Scientist: This site on Gp64, from Naesvirus, is mostly helical, with leucines, valine and alanines set among charged side chains. How can a nanobody cover the greasy surface while satisfying the charges beside it?

Target: MPQPTNTELAARYKKLPVDQFTITELTDALGVEVSAALLGTSKRAVYTVRNTNVLGIERHKLLIDAVRSKETECRERLLFMLQRRERREASRAAKAARADDKQ

Starting nanobody: QVQLQESGGGLVQAGGSLRLSCAASGSIRSILSMGWYRQAPGKQRELLASINGDDKIYYADSVKDRFTISRDNAKNTVYLQINSLKPEDTAVYYCNSISTDSDGDFGVYWGQGTQVTVSS

This is the structural model for those sequences.
Amino acid sequence: MPQPTNTELAARYKKLPVDQFTITELTDALGVEVSAALLGTSKRAVYTVRNTNVLGIERHKLLIDAVRSKETECRERLLFMLQRRERREASRAAKAARADDKQ
Amino acid sequence: QVQLQESGGGLVQAGGSLRLSCAASGSIRSILSMGWYRQAPGKQRELLASINGDDKIYYADSVKDRFTISRDNAKNTVYLQINSLKPEDTAVYYCNSISTDSDGDFGVYWGQGTQVTVSS
Repeated sequence: MPQPTNTELAARYKKLPVDQFTITELTDALGVEVSAALLGTSKRAVYTVRNTNVLGIERHKLLIDAVRSKETECRERLLFMLQRRERREASRAAKAARADDKQ
Repeated sequence: QVQLQESGGGLVQAGGSLRLSCAASGSIRSILSMGWYRQAPGKQRELLASINGDDKIYYADSVKDRFTISRDNAKNTVYLQINSLKPEDTAVYYCNSISTDSDGDFGVYWGQGTQVTVSS
């Protein structure tokens, strides 16, 4: 599937309600260290729940409420993290293509 | 940079009460959350209560009916009233603050901890 553009990412995360965010989206919006602190757990445990997308109802609500309390900042952070990930993937692909051509 | 100063811990008899205080100072642009943890020897650190910038409050089930968190927004200070204390509440109690710095990044800041000891 094609990578979303920066404009498409911005449009999605301007309108998507916070209570529809995945655990990955919530923890990208807050940051993993912040999410671990909010949940009272380790960063490793946060990565685990990002992979499973499963969190108890009260802990899930805690993350949603935290994002809502600073919604503008959190949506900006989420967009930054998604765009950064897209740039890193593009850079790795370009580097790999150049290495193959060189030989 | 944010500093947290905790106070109010001590030795108390079972059934007693304490009020913990945590004052945040330093370069604080905005506060996402302030909260209280505890850690007993040999146990994992446990979130007890937190309050966010919209005054939304979370309590862990283990303390929901006995502990009350509140905030003085003018002083960047949170309080934890801990009532009906039991020996199993014995722990080091930590305050944290999650706030944005001047660059807009969230940081997690911890106090040094205050000991609460509940005797039977």

Colleague: Everything we say about structure and binding comes from computed predictions, not measurements. Numbering runs sequentially along each chain, with no antibody scheme. The nanobody meets the target with its three CDR loops and part of its framework.

Scientist: Does serine 30 to proline, in CDR1, make it bind more tightly or more loosely?

Colleague: More tightly, by prediction, so this becomes the best design so far. Both residues only graze the target's Lys70, so contacts don't explain the gain. Proline may help by stiffening the loop.

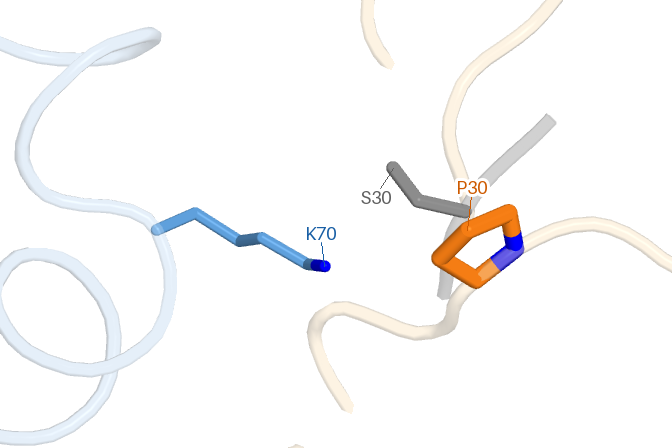
Serine 30 to proline beside the target's Lys70, with the old side chain gray, the new one orange and target residues blue. In every panel, a dashed line is a polar contact in that particular model; the discussion ignores those that don't recur across predictions.

Scientist: In CDR2, do serine 50 to methionine, aspartate 54 to glutamine and lysine 56 to histidine favour binding?

Colleague: They are predicted to disfavour it strongly, and the variant has no reliable placement. Previously Ser50 brushed the target's Leu62, Asp54 met its Ser69 and Lys56 lay against its Asp65. Losing a positive charge beside that acid could matter, but the edits can't be separated.

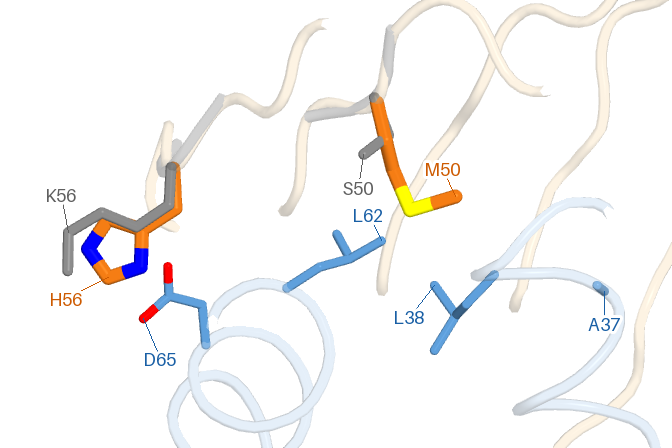
Lysine 56 to histidine and serine 50 to methionine, laid onto the earlier pose, near the target's Leu38, Leu62 and Asp65.

Scientist: Do leucine 32 to proline, aspartate 54 to threonine and phenylalanine 106 to proline, one in each CDR, make it stickier?

Colleague: No, far less sticky in the prediction, with no trustworthy pose. Leu32 covered the target's Leu30, Ala66 and Lys70, while Phe106 covered its Leu30, Lys70 and Cys74. Prolines offer less nonpolar surface and may distort both loops.

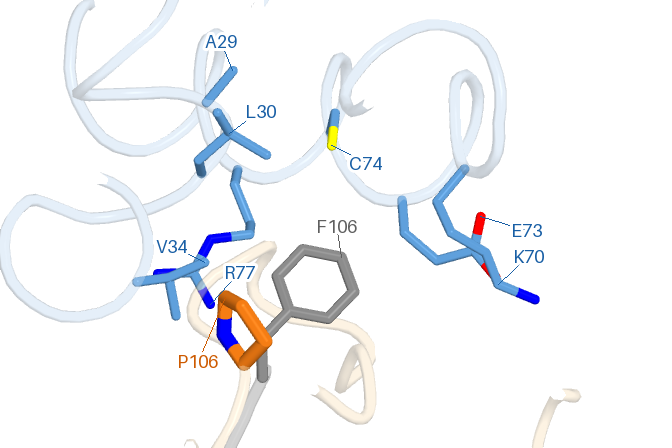
Phenylalanine 106 to proline, laid onto the earlier pose, near the target's Leu30, Lys70 and Cys74.

Scientist: Is binding tighter with glycine 53 to leucine and aspartate 54 to proline?

Colleague: It is predicted to be much looser, and the docking is uncertain. Both CDR2 positions sat by the target's Ser69. This turn may not accommodate a bulky residue followed by a rigid one.

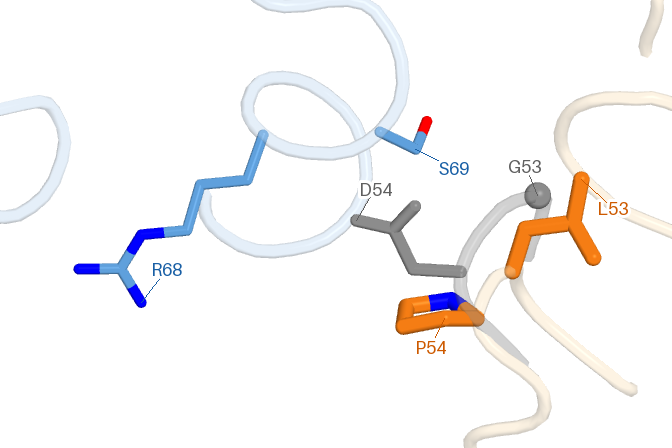
Glycine 53 to leucine and aspartate 54 to proline near the target's Arg68 and Ser69.

Scientist: What about leucine 32 to aspartate, asparagine 52 to arginine and phenylalanine 106 to arginine?

Colleague: They neither favour nor disfavour predicted binding, and aren't kept. The pose changes, though. Asn52 had hydrogen-bonded to the backbone of the target's Asp65, whereas Arg52 meets its Gly40 and bonds to its Thr41 backbone. Asp32 skims that glycine and Arg106 finds no steady partner. The tie therefore doesn't show that charges suit the original nonpolar patch.

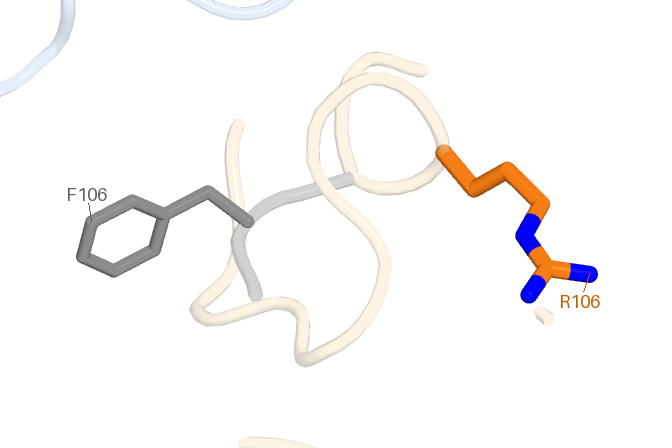
Phenylalanine 106 to arginine, with the old binder laid onto the new pose and no target residue close enough to draw.

Scientist: Is it stickier with asparagine 52 to leucine, plus serine 99 to threonine and aspartate 105 to asparagine in CDR3?

Colleague: Yes, predicted to be stickier, and all three carry forward in the best design so far. Leu52 gives up the backbone hydrogen bond and rests against the target's Leu62 and Asp65. Asn105 replaces a salt bridge to the target's Arg77 with a hydrogen bond, and position 99 still has no steady contact. Leucine meeting leucine is a plausible benefit, though it isn't isolated.

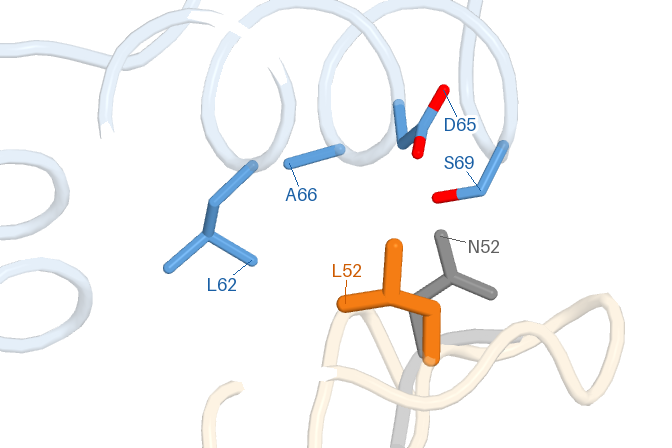
Asparagine 52 to leucine beside the target's Leu62, Asp65, Ala66 and Ser69.

Scientist: Tighter or looser with proline 30 to glutamate, serine 33 to phenylalanine and phenylalanine 106 to valine?

Colleague: Far looser, the prediction says, without a dependable pose. Pro30 grazed the target's Lys70 and Ser33 its Leu38. A ring at 33 may crowd the interface, while valine probably can't span the target's Leu30, Val34, Lys70 and Cys74 as Phe106 does.

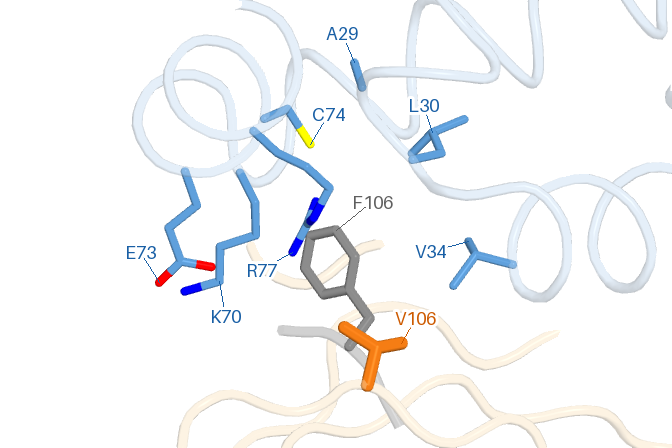
Phenylalanine 106 to valine near the target's Leu30, Val34, Lys70 and Cys74.

Scientist: Does lysine 56 to methionine alone favour binding?

Colleague: It strongly disfavours predicted binding. Methionine still lies against the target's Asp65, but lysine's salt bridge to it is gone, and the binder's Asp54 loses the target's Ser69. The side chains are similar in length, which suggests that the charge is what counts.

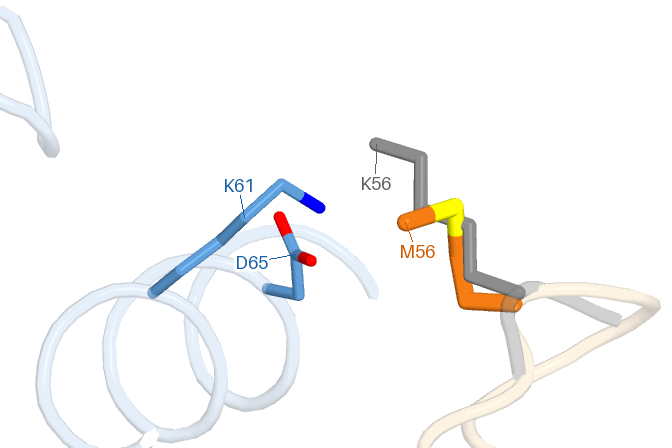
Lysine 56 to methionine beside the target's Lys61 and Asp65.

Scientist: Do glycine 53 to aspartate and tyrosine 59 to isoleucine, both in CDR2, make it stickier?

Colleague: No, it is expected to be less sticky. Where glycine skimmed the target's Ser69, Asp53 forms a salt bridge with its Lys70. The binder's Leu47 and Leu52 also gain contacts, and position 59 has no steady partner either way. The added contacts don't explain the decline, but the turn may need glycine's flexibility.

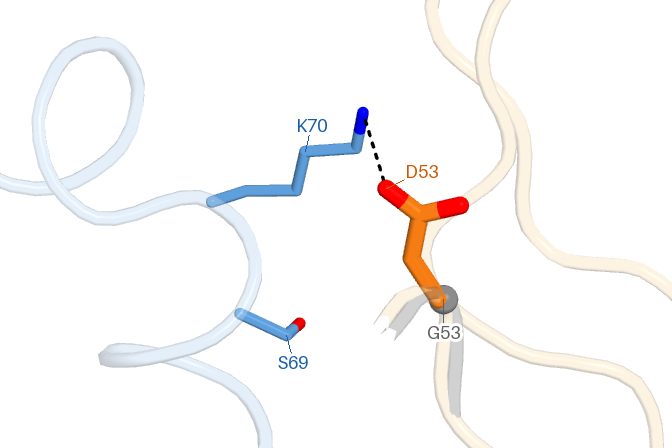
Glycine 53 to aspartate near the target's Ser69 and Lys70.

Scientist: How tightly does it bind with leucine 32 to phenylalanine, serine 33 to asparagine and leucine 52 back to asparagine?

Colleague: Far more loosely, as modelled. Phe32 adds contact with the target's Leu30, and Asn33 sits closer against its Leu38. But Asn52 no longer reaches the target's Leu62, and the binder's Lys56 loses its salt bridge. Gains in CDR1 apparently can't offset a loosened CDR2.

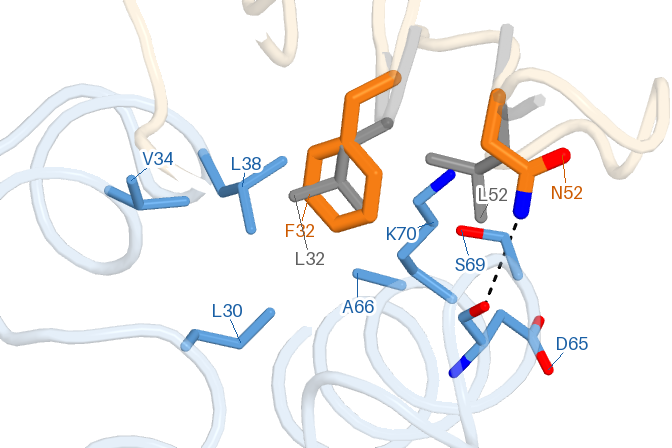
Leucine 32 to phenylalanine and leucine 52 to asparagine near the target's Leu30, Asp65, Ala66 and Lys70.

Scientist: In CDR3, do asparagine 105 back to aspartate and valine 108 to alanine favour binding?

Colleague: Predicted binding is about unchanged, so neither is kept. Asp105 restores the salt bridge to the target's Arg77, while Ala108 only brushes its Val34 and Ala37, which valine covered. The effects could be small or could cancel.

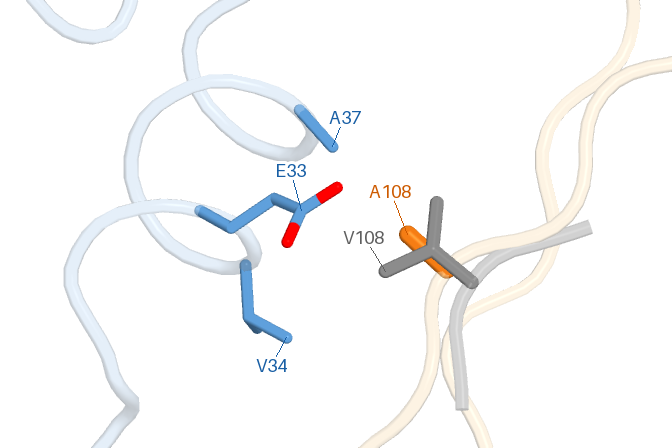
Valine 108 to alanine near the target's Glu33, Val34 and Ala37.

Scientist: Any stickier with isoleucine 31 to glutamine, leucine 52 to tyrosine and aspartate 54 to threonine?

Colleague: No, far less sticky by prediction, with no convincing pose. Ile31 only grazed the target's Lys70. Tyrosine may be too large for leucine's place against the target's Leu62 and Asp65, but the edit beside its Ser69, at position 54, is also a suspect.

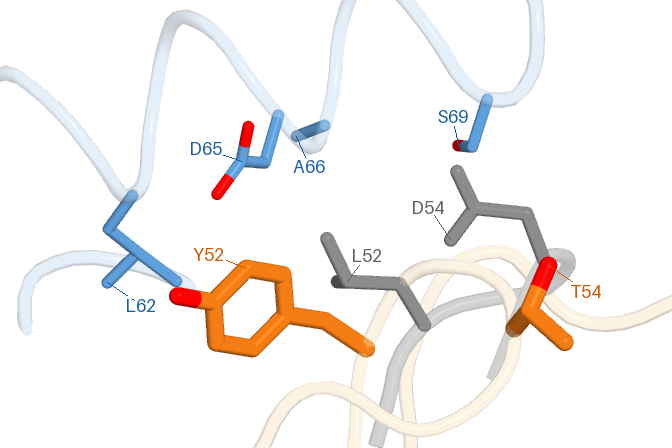
Leucine 52 to tyrosine and aspartate 54 to threonine near the target's Leu62, Asp65 and Ser69.

Scientist: Does aspartate 103 to serine, in CDR3, tighten or loosen binding?

Colleague: Neither. It is predicted to bind about as well and isn't adopted. Neither residue holds a target contact, so this charge seems dispensable, although the binder's Val108 slips off the target's Ala37.

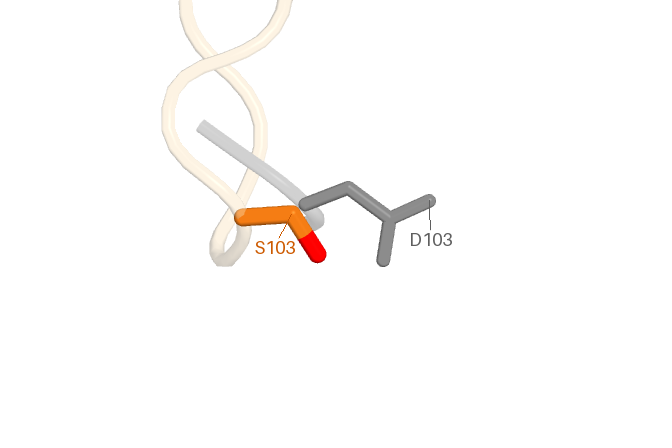
Aspartate 103 to serine, with no target residue close enough to draw.

Scientist: Do tyrosine 59 to asparagine and glycine 107 to asparagine favour binding?

Colleague: They favour predicted binding, and both join the best design so far. Neither position contacts the target steadily before or after, so the reason is unclear. They adjoin the binder's Tyr58, Phe106 and Val108, and might help position them.

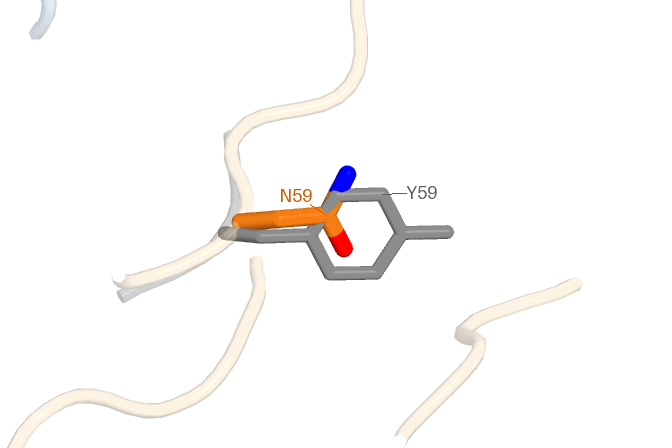
Tyrosine 59 to asparagine, with no target residue close enough to draw.

Scientist: Does isoleucine 57 to lysine, in CDR2, make it stickier?

Colleague: No, about equally sticky in the model, so isoleucine stays. Neither residue engages the target steadily. Unlike the binder's Lys56, this positive charge finds no partner.

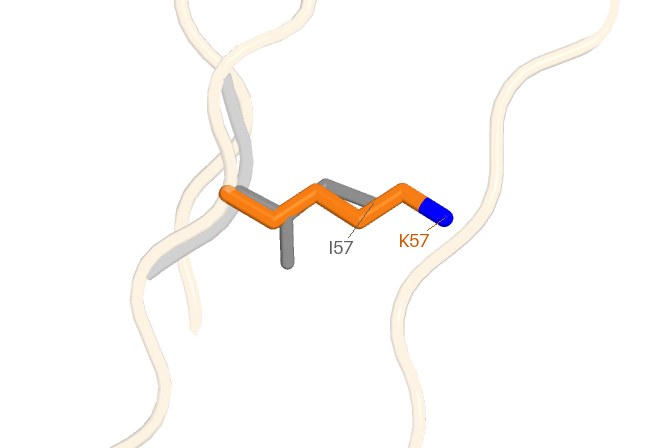
Isoleucine 57 to lysine, with no target residue close enough to draw.

Scientist: Is binding tighter with valine 108 to leucine?

Colleague: It is predicted to be looser. Leucine keeps the target's Ala37 but trades its Val34 for Glu33. The binder's framework Tyr37 also loses contact with the target's Leu38 and Gly40, including a hydrogen bond to the leucine's backbone. The longer side chain may prop the surfaces apart.

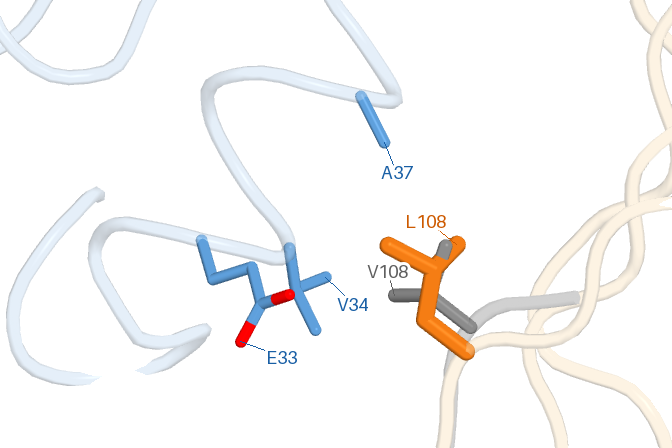
Valine 108 to leucine near the target's Glu33, Val34 and Ala37.

Scientist: Do proline 30 to valine and valine 108 to proline favour binding?

Colleague: The prediction is that they disfavour it. Val30 makes fuller contact with the target's Lys70, but Pro108 shifts from its Val34 to its Glu33. The binder's Phe106 also leaves the target's Leu30 and Cys74 for Glu73. CDR3 seems to slide from nonpolar surface toward acids.

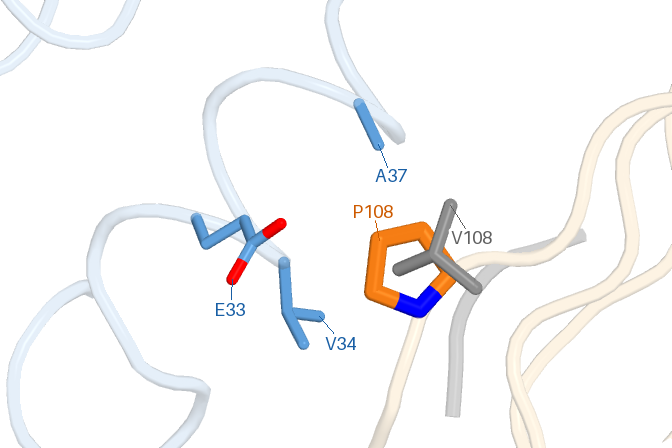
Valine 108 to proline near the target's Glu33, Val34 and Ala37.

Scientist: Is it stickier with isoleucine 31 to tryptophan, tyrosine 58 to aspartate and asparagine 105 to serine?

Colleague: No, predicted to be far less sticky. Positions 31 and 105 still only skim the target. Tyr58 lay across the target's Glu58 and Leu62. Asp58 keeps the leucine and pairs with the target's Lys61, but sits near its like-charged Asp65, while the binder's Lys56 ends up close to that lysine. Repulsion and the lost ring may outweigh the new salt bridge.

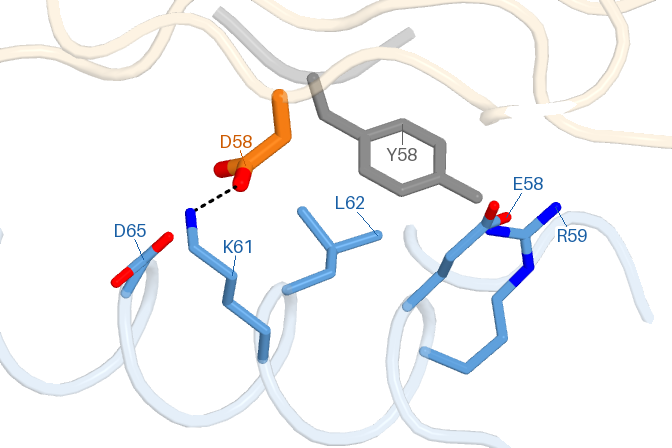
Tyrosine 58 to aspartate among the target's Glu58, Lys61, Leu62 and Asp65.

Scientist: Tighter or looser with phenylalanine 106 to isoleucine?

Colleague: Much looser, by prediction. Isoleucine keeps the target's Val34 and reaches its Arg77, but loses its Leu30, Lys70 and Cys74. The binder's Leu52 also leaves the target's Leu62. Being greasy seems insufficient here without the ring's breadth.

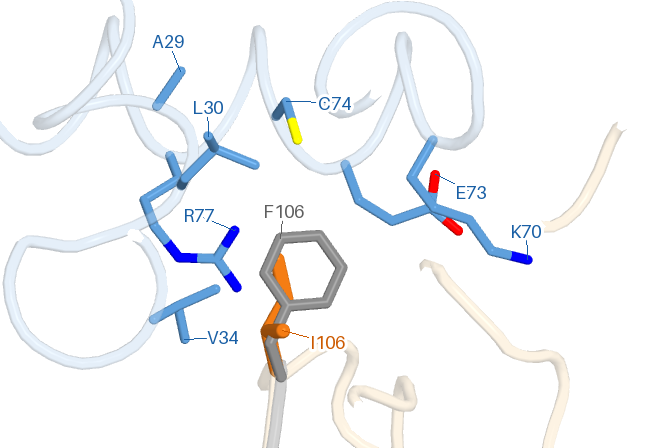
Phenylalanine 106 to isoleucine near the target's Leu30, Val34, Lys70, Cys74 and Arg77.

Scientist: Which design is best overall?

Colleague: The one carrying Pro30, Leu52, Asn59, Thr99, Asn105 and Asn107. It is predicted to bind far better than the start, with a confidently modelled interface.

Final nanobody: QVQLQESGGGLVQAGGSLRLSCAASGSIRPILSMGWYRQAPGKQRELLASILGDDKIYNADSVKDRFTISRDNAKNTVYLQINSLKPEDTAVYYCNSITTDSDGNFNVYWGQGTQVTVSS

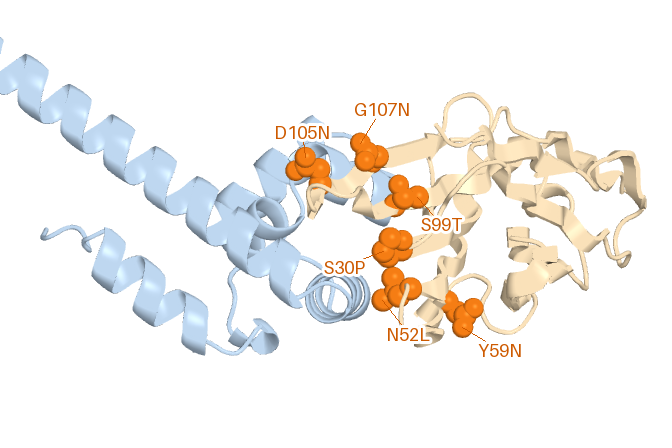
The final complex, with the target pale blue, the binder pale orange and side chains that differ from the start as orange spheres.

Scientist: So what does this target want from a binder?

Colleague: In this pose, the predictions favour a broad aromatic at binder position 106, over the target's Leu30, Val34, Lys70 and Cys74, and a positive charge at 56 for its Asp65. They favour a compact nonpolar residue at 108, against the target's Val34 and Ala37, and probably leucine at 52 and tyrosine at 58 around its Leu62. The binder's Leu32, Ile98, Asp54 and framework Tyr37 and Trp110 complete the interface, with Pro30 helping from the edge.

They argue against removing the ring at 106, neutralising 56 or lengthening 108. Less certainly, since those edits come in groups, they discourage changing the Gly53–Asp54 turn or adding an acid beside the target's Asp65.